Modelling nanobody variants against a DUF86 domain-containing protein

The target, a bacterial DUF86 domain-containing protein: MKSDREFLRHIIDEIQFVMRETRGLTFDAFMKDEKLKRACTRSLEIIGEASKNLSAGLKKRHKDVQWKKLAGMRDKIIHFYFGVNWDIVWDVIEKRLPDLKDKVEKILQEEDGLKQGIARP

The starting nanobody, numbered sequentially along its chain: QVQLVESGGGLVQAGGSLRLSCAASGSISDFLAMGWYRQAPGKQRELVAAIFSTGRIKYADSVKGRFTLSRDNAKNTVYLQMNSLKPEDTAVYYCNVKDDGDYWGQGTQVTVSS

A model of the two together, with the target as the first chain:
């Protein structure tokens, strides 16, 4: 089974991909790029699935993150909201991913620090 | 949990105007989309207008230039100003909020007579 650390790194990697590929784009430019829209949607699905697989212990230690909402994003992406699918994908990319990246990076550092702090010489 | 209450529907002659309101009860501090859908008898529910958390607004092509969506953040309320109404606009109009869930009002009837 994959560890929480591996799932957290997957989340960060997918966010970094999406942010890099959409940097400096307008919504209109995004809408014209069918390949990018599909790639970003896939990355959001991976983020949601990885979040669903994080251990209950990790989620309990970081209750200020809305893990249920993050996991629910996968289900919403699979069953796109008709008429607004790409608009919601773009809003998630533009508004939500930067904050999520910061939070997940902090979680990864804190989880590594806890393991180092437990290890005694 | 979010509850949505629509108002402002009714019967109006073609060329007339109506203003729909949707008040949300509960907390809507972190929504993905808010707006209006409509469904005519025998047809699929379709988007009319939506506002996103960035403030961007999307209109269905059939209503552009005639309908205006606005939001009162302080009151958790969205408005749909419908001008130059046509018989084709006759439908049940549903308020919708997309957040961590997908919330719908009970619908309000708009009937446009020729």
């Amino acid at each position: 089974m994959k560890s929480d650390r591996e799932f957290l790194r997957h989340i960060i990697d997918e966010i970094q991909f999406v942010m890099r590929e959409t940097r400096g784009l307008t919504f209109d430019a995004f809408m014209k790029d069918e390949k990018l829209k599909r790639a970003c949607t896939r990355s959001l699905e991976i983020i949601g699935e990885a979040s669903k697989n994080l251990s209950a212990g990790l989620k309990k230690r970081h209750k200020d993150v809305q893990w249920k909402k993050l996991a629910g994003m996968r289900d919403k992406i699979i069953h796109f909201y008709f008429g607004v699918n790409w608009d919601i994908v773009w809003d998630v990319i533009e508004k939500r991913l930067p904050d999520l990246k910061d939070k997940v990076e902090k979680i990864l550092q804190e989880e590594d620090g806890l393991k180092q702090g437990i290890a005694r010489p | 949990q979010v509850q949505l209450v629509e108002s402002g529907g009714g019967l109006v002659q073609a060329g007339g105007s109506l203003r729909l309101s949707c008040a949300a009860s509960g907390s809507i501090s972190d929504f993905l989309a808010m707006g209006w859908y409509r469904q005519a008898p025998g047809k699929q529910r379709e988007l009319v207008a939506a506002i996103f958390s960035t403030g961007r607004i999307k209109y269905a092509d059939s209503v552009k230039g005639r309908f205006t969506l606005s939001r009162d953040n302080a009151k958790n309320t969205v408005y749909l100003q419908m001008n130059s109404l046509k018989p084709e606009d006759t439908a049940v109009y549903y308020c919708n909020v997309k957040d961590d869930g997908d919330y719908w009002g009970q619908g309000t009837q708009v009937t446009v007579s020729s």

No binding was measured; every structure and outcome here is a computed prediction.

Step 1. As long as it carried the swap of lysine 98 to valine in CDR3, the binder was predicted to track the template, here the starting design, closely. Lys98 had rested against the target's Tyr81 and Val84, whereas valine met Lys76 and Ile88. One set of contacts seemed to substitute for another, and the swap was not kept.

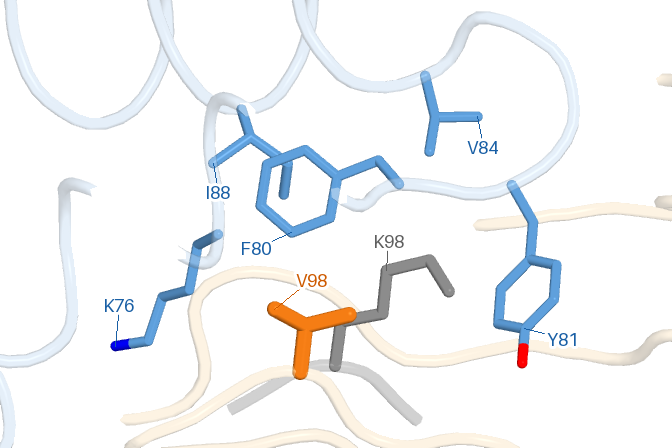
Lysine 98 to valine near the target's Lys76, Tyr81, Val84 and Ile88, with the old side chain gray, the new one orange and target residues blue. Only one of the repeated predictions is pictured each time, with dashes for its possible hydrogen bonds; the text counts only contacts that most of the models share.

Step 2. Predicted affinity following the swap of arginine 56 to asparagine in CDR2, with the template as reference, decreased. Arg56 had formed salt bridges with the target's Asp87 and Asp91, hydrogen-bonded to the Asp87 backbone and leaned on Phe27. Asparagine made no lasting contact, probably lacking both the reach and the positive charge that suit this acidic patch. Arginine stayed.

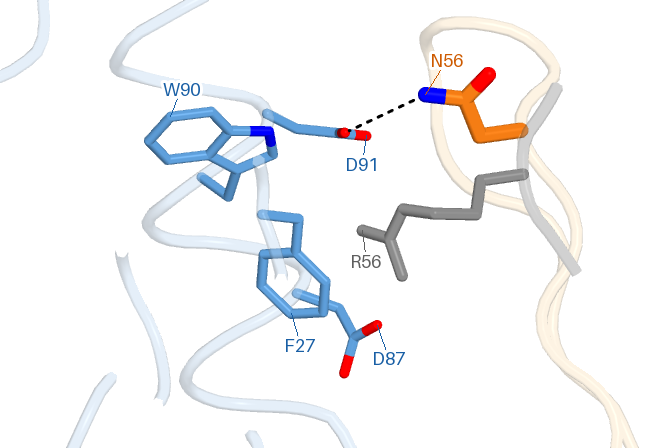
Arginine 56 to asparagine, with the target's Phe27, Asp87, Trp90 and Asp91.

Step 3. With aspartate 99 to tyrosine installed in CDR3, the design proved a superior binder in the model. Aspartate had only grazed the target's Lys69, Lys76 and Tyr81. Tyrosine settled against Lys69, as an aromatic ring can along a lysine's hydrocarbon stem. The binder's Leu32, Ala33 and Tyr37 also gained contacts with the target's Phe80, Ile88 and Tyr81, respectively, so the benefit may have been partly indirect. This variant became the template.

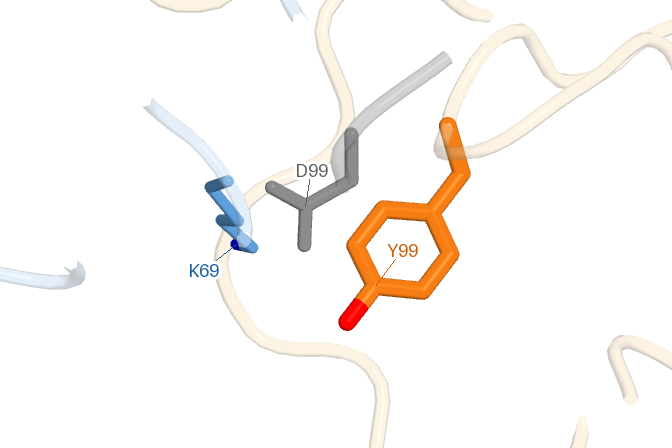
Aspartate 99 to tyrosine, with the target's Lys69.

Step 4. For the leucine 32 to phenylalanine variant in CDR1, predicted binding improved. Leucine had reached the target's Phe80 and Ile88. Phenylalanine held both and added Met73, Ile77, Val92, Lys69 and Arg96. The larger ring apparently filled more of this hydrophobic hollow and its basic rim. Phe32 joined Tyr99 in the template.

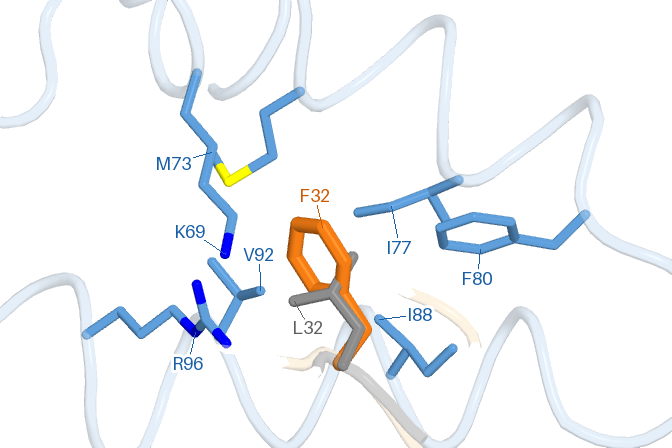
Leucine 32 to phenylalanine, with the target's Met73, Ile77, Phe80, Ile88 and Val92.

Step 5. As long as arginine 56 to glutamine and lysine 58 to asparagine in CDR2 were included with aspartate 102 to serine in CDR3, the binder was expected to underperform the template badly. No reliable binding arrangement emerged. In the template, Arg56 and Lys58 both paired with the target's Asp87, while Asp102 lay against Phe80 and Tyr81. Neutralizing both partners of Asp87 was a plausible cause, though the three effects could not be separated. All were dropped.

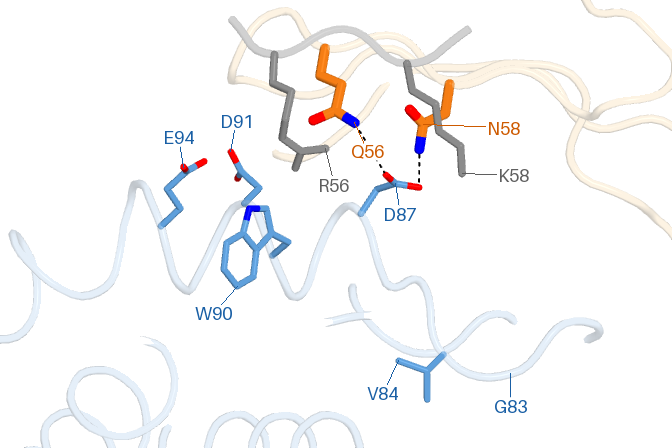
Arginine 56 to glutamine and lysine 58 to asparagine, with the target's Gly83, Asp87 and Asp91.

Step 6. Modelled affinity following serine 53 to leucine in CDR2 was maintained at about the template's level. The serine had hydrogen-bonded to the target's Asp91, while leucine only brushed Asp91 and Arg96. That bond appeared dispensable, perhaps because the binder's neighboring Thr54 also engaged Asp91. Serine was retained.

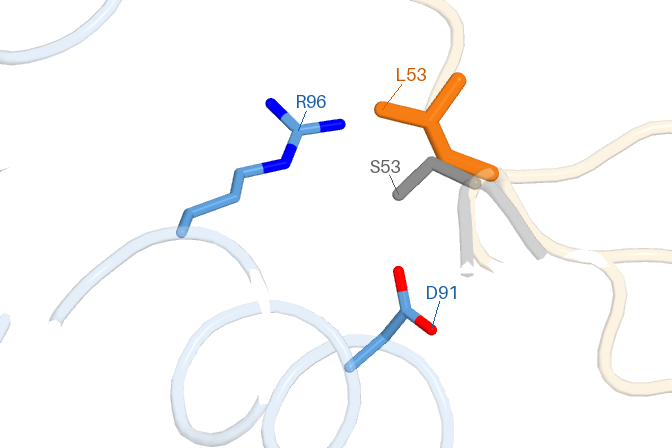
Serine 53 to leucine, with the target's Asp91 and Arg96.

Step 7. With arginine 56 to serine and lysine 58 to glutamine installed in CDR2, plus glycine 101 to phenylalanine in CDR3, the design was predicted to be a far inferior binder. The model could not place it with confidence. Both charges facing the target's Asp87 were again gone, but a bulky ring had also replaced a glycine that skimmed the target's Phe80. Either change could have mattered, and the template stood.

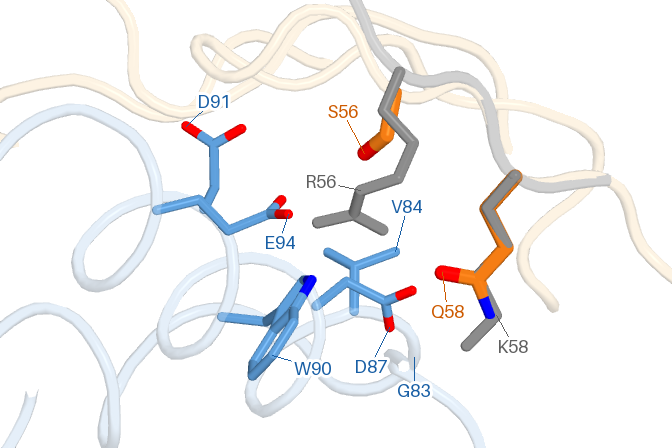
Arginine 56 to serine and lysine 58 to glutamine, overlaid on the earlier pose, with the target's Gly83, Asp87 and Asp91.

Step 8. For the variant combining phenylalanine 52 to asparagine and arginine 56 to lysine in CDR2 with glycine 101 to phenylalanine in CDR3, predicted binding deteriorated sharply. Its position on the target was uncertain. Phe52 had covered the target's Val84, Asp87, Ile88 and Asp91, a span that a small polar amide would struggle to match. Lysine preserved the charge at 56, but the accompanying swaps obscured whether it could stand in for arginine. None was kept.

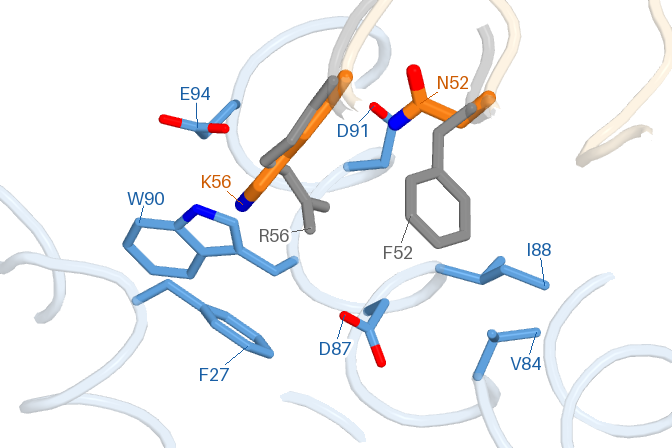
Phenylalanine 52 to asparagine and arginine 56 to lysine, overlaid on the earlier pose, with the target's Val84, Asp87, Ile88 and Asp91.

Step 9. As long as it included alanine 50 to valine and serine 53 to alanine in CDR2 with lysine 98 to tyrosine in CDR3, the binder was predicted to fall far short of the template. Val50 made no stable contact, and Ala53 lacked the hydrogen bond to the target's Asp91. Position 98 left the target's Phe80, Tyr81 and Val84 for Lys76 and Ile88, while the binder's Phe32 lost Met73 and Phe80. The new tyrosine may have disturbed the packing around Phe32, though it was not tested alone. The set was discarded.

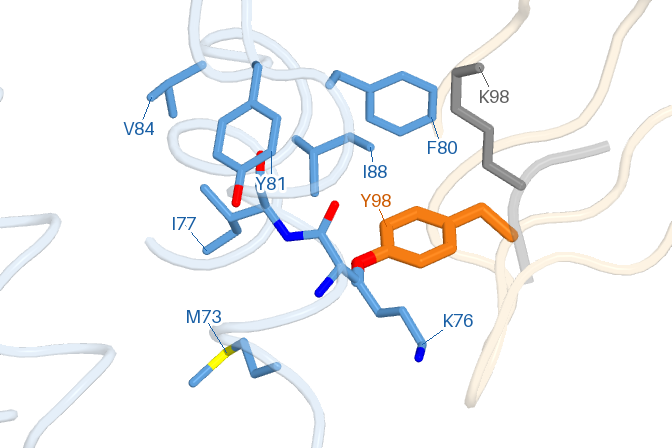
Lysine 98 to tyrosine, with the target's Lys76, Phe80, Tyr81, Val84 and Ile88.

Step 10. Computed affinity following aspartate 102 to glutamate in CDR3 was essentially maintained. Both acids lay against the target's Phe80 and Tyr81 and hydrogen-bonded to the Tyr81 backbone, so the site seemed to accommodate an extra methylene group. The binder's Lys98 lost its own bond to that backbone at little apparent cost. Aspartate remained.

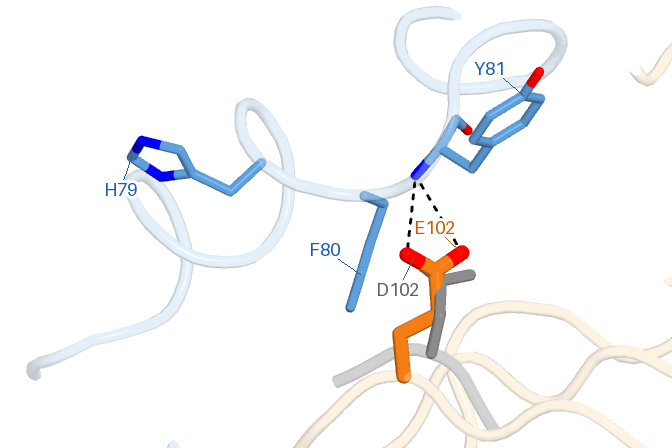
Aspartate 102 to glutamate, with the target's His79, Phe80 and Tyr81.

Step 11. With phenylalanine 52 to methionine, serine 53 to asparagine and arginine 56 to asparagine installed in CDR2, the design was modelled as a much inferior binder. Methionine kept three of the ring's partners but missed the target's Ile88. Asn53 gave up the hydrogen bond to Asp91, and Asn56 lost the salt bridge to Asp87. The swap at 56 had been unfavorable alone in step 2, so it likely contributed here. The template was unchanged.

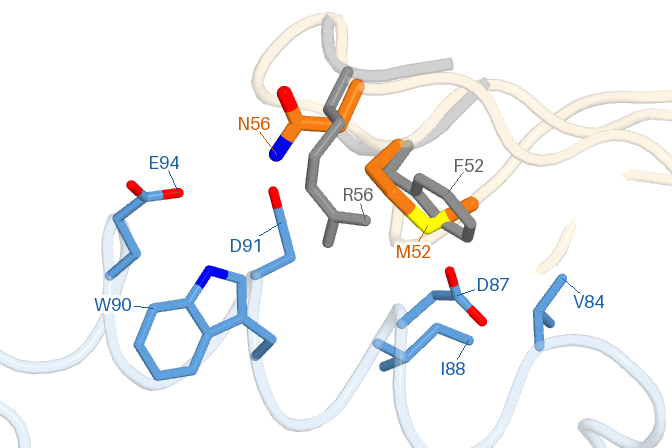
Phenylalanine 52 to methionine and arginine 56 to asparagine, with the target's Val84, Asp87, Ile88 and Asp91.

Step 12. For the serine 29 to alanine variant in CDR1, binding was predicted to persist roughly unchanged. Neither residue held a consistent contact with the target, so removing the hydroxyl presumably took little away. Serine stayed.

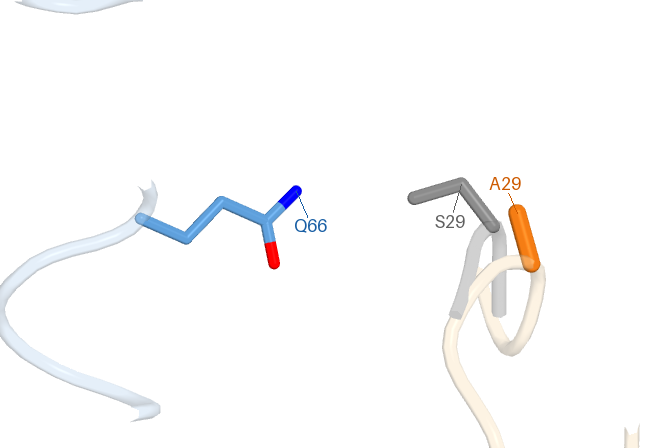
Serine 29 to alanine, with the target's Gln66.

Step 13. As long as phenylalanine 32 to glycine was included in CDR1, the binder was expected to underperform the template by a wide margin. Glycine, having no side chain, abandoned the hydrophobic hollow and merely grazed the target's Ile88, Asp91 and Arg96. The binder's Ala33 lost Ile88 as well. Together with step 4, this suggested that bulk at position 32 anchored the loop. The ring was retained.

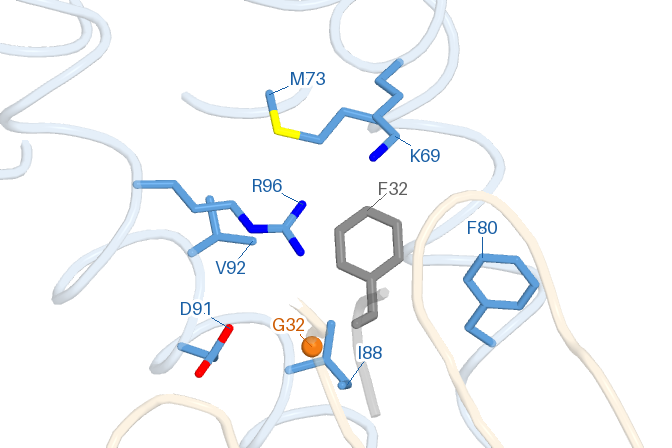
Phenylalanine 32 to glycine, with the target's Met73, Phe80, Ile88, Val92 and Arg96.

Step 14. Predicted affinity following phenylalanine 31 to valine and phenylalanine 32 to tyrosine in CDR1, together with threonine 54 to serine in CDR2, increased over the template's. Position 31 kept its hydrogen bond to the target's Arg96, which ran through the binder's backbone and needed no ring. Tyr32 still met Lys69, Phe80, Ile88, Val92 and Arg96, though not Met73 or Ile77. Ser54 preserved threonine's hydrogen bonds to Asp91 and its contact with Lys95. These contacts did not explain the gain, and no single swap could be credited. All three entered the template.

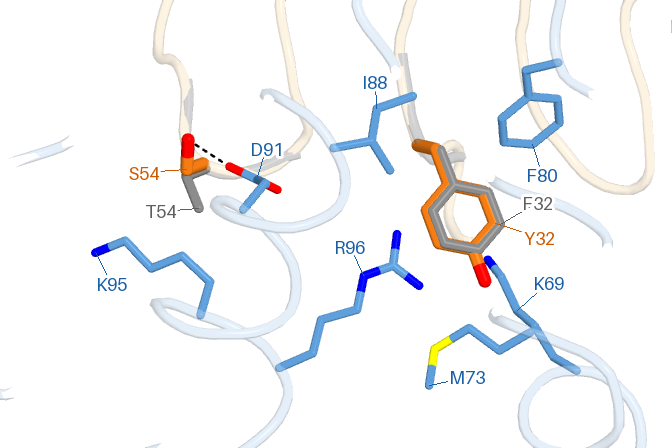
Phenylalanine 32 to tyrosine and threonine 54 to serine, with the target's Lys69, Phe80, Ile88, Asp91 and Lys95.

Step 15. With alanine 33 to serine in CDR1, serine 54 to glycine in CDR2 and aspartate 102 to arginine in CDR3 installed, the design proved a far inferior binder in the model. It shifted on the target. Ser33 loosened from the target's Ile88, and Gly54 kept only its backbone bond to Asp91. Arg102 left Phe80 and Tyr81 for Asp75 and Lys76. The charge reversal may have drawn CDR3 away, but the other swaps also shed contacts. None went forward.

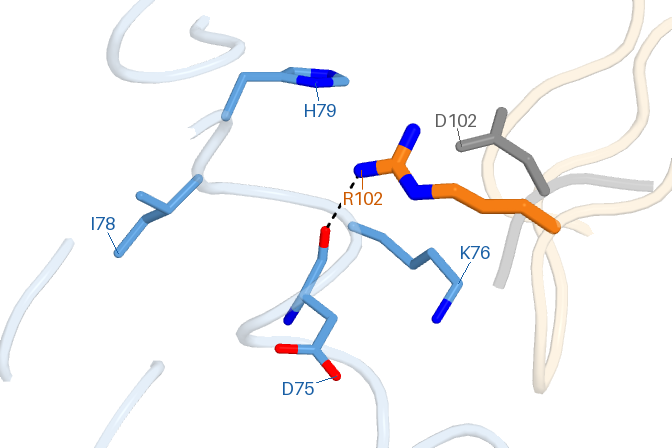
Aspartate 102 to arginine, with the old binder overlaid on the new pose beside the target's Asp75, Lys76 and His79.

Step 16. For the serine 54 to tryptophan variant in CDR2, predicted binding deteriorated severely. Tryptophan spread across the target's Lys69, Asp91, Val92, Lys95 and Arg96, but lost the side-chain hydrogen bond to Asp91. The binder's Asp30 also lost its salt bridges to Lys69 and Arg96, and Tyr32 parted from Val92. The large ring seemed to win its contacts by displacing more useful ones. Serine was kept.

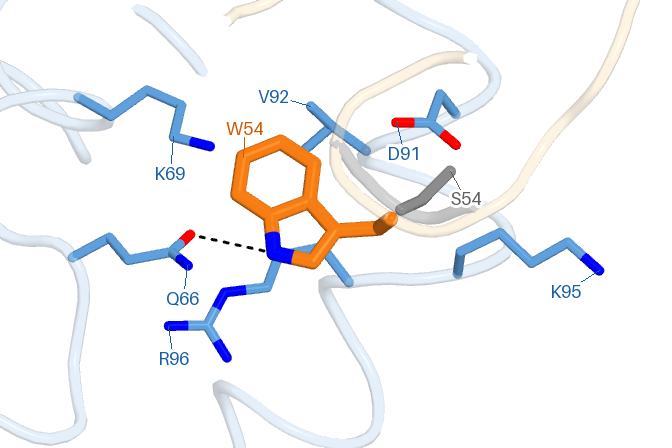
Serine 54 to tryptophan, with the old binder overlaid on the new pose beside the target's Lys69, Asp91, Lys95 and Arg96.

Step 17. As long as it carried tyrosine 99 to arginine in CDR3, the binder was predicted to keep pace with the template. By now Tyr99 only skimmed the target's Lys69 and Phe80, and arginine was similarly distant from Lys76 and Phe80. The gain in step 3 may therefore have owed more to removing aspartate than to adding a ring. Tyrosine remained.

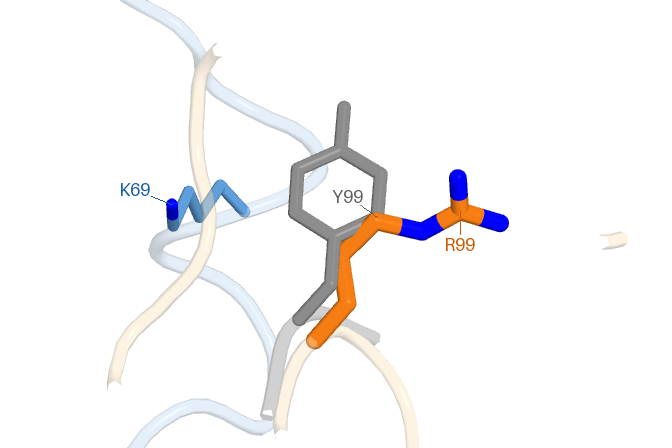
Tyrosine 99 to arginine, with the target's Lys69.

The best design overall came from step 14 and was predicted to bind far better than the start. It carried phenylalanine 31 to valine, leucine 32 to tyrosine, threonine 54 to serine and aspartate 99 to tyrosine.

Its sequence: QVQLVESGGGLVQAGGSLRLSCAASGSISDVYAMGWYRQAPGKQRELVAAIFSSGRIKYADSVKGRFTLSRDNAKNTVYLQMNSLKPEDTAVYYCNVKYDGDYWGQGTQVTVSS

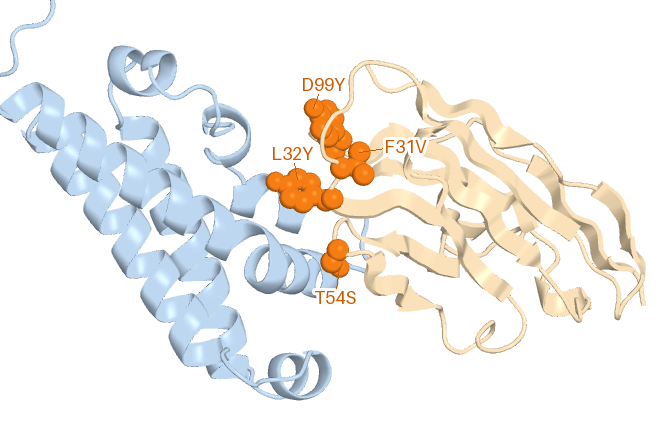
The final complex, with the target pale blue, the binder pale orange and side chains that differ from the start as orange spheres.

For this target, the predictions favored an aromatic ring at binder position 32, set among the target's Phe80, Ile88 and Val92, with the binder's Asp30 nearby to pair with Lys69 and Arg96. In CDR2 they favored a small hydroxyl residue at 54 for the target's Asp91, and long, positive side chains at 56 and 58 facing Asp87. Arg56 was not among the final model's steady contacts, but every variant replacing it fared worse. Phe52, lying over the target's Val84 and Ile88, also looked worth keeping, although it and Lys58 were only changed alongside other swaps.

The target's Phe80, Tyr81 and Phe82 formed the other main surface. The binder met it with Lys98, an acid of either length at 102, and the untested framework residues Tyr37, Gln44, Arg45 and Trp104. Binder positions 29, 53, 98 and 99 each tolerated a swap with little predicted effect. The models argued against emptying position 32, putting bulk at 54 or neutralizing 56 and, less certainly, against stripping the charge from 58 or reversing it at 102.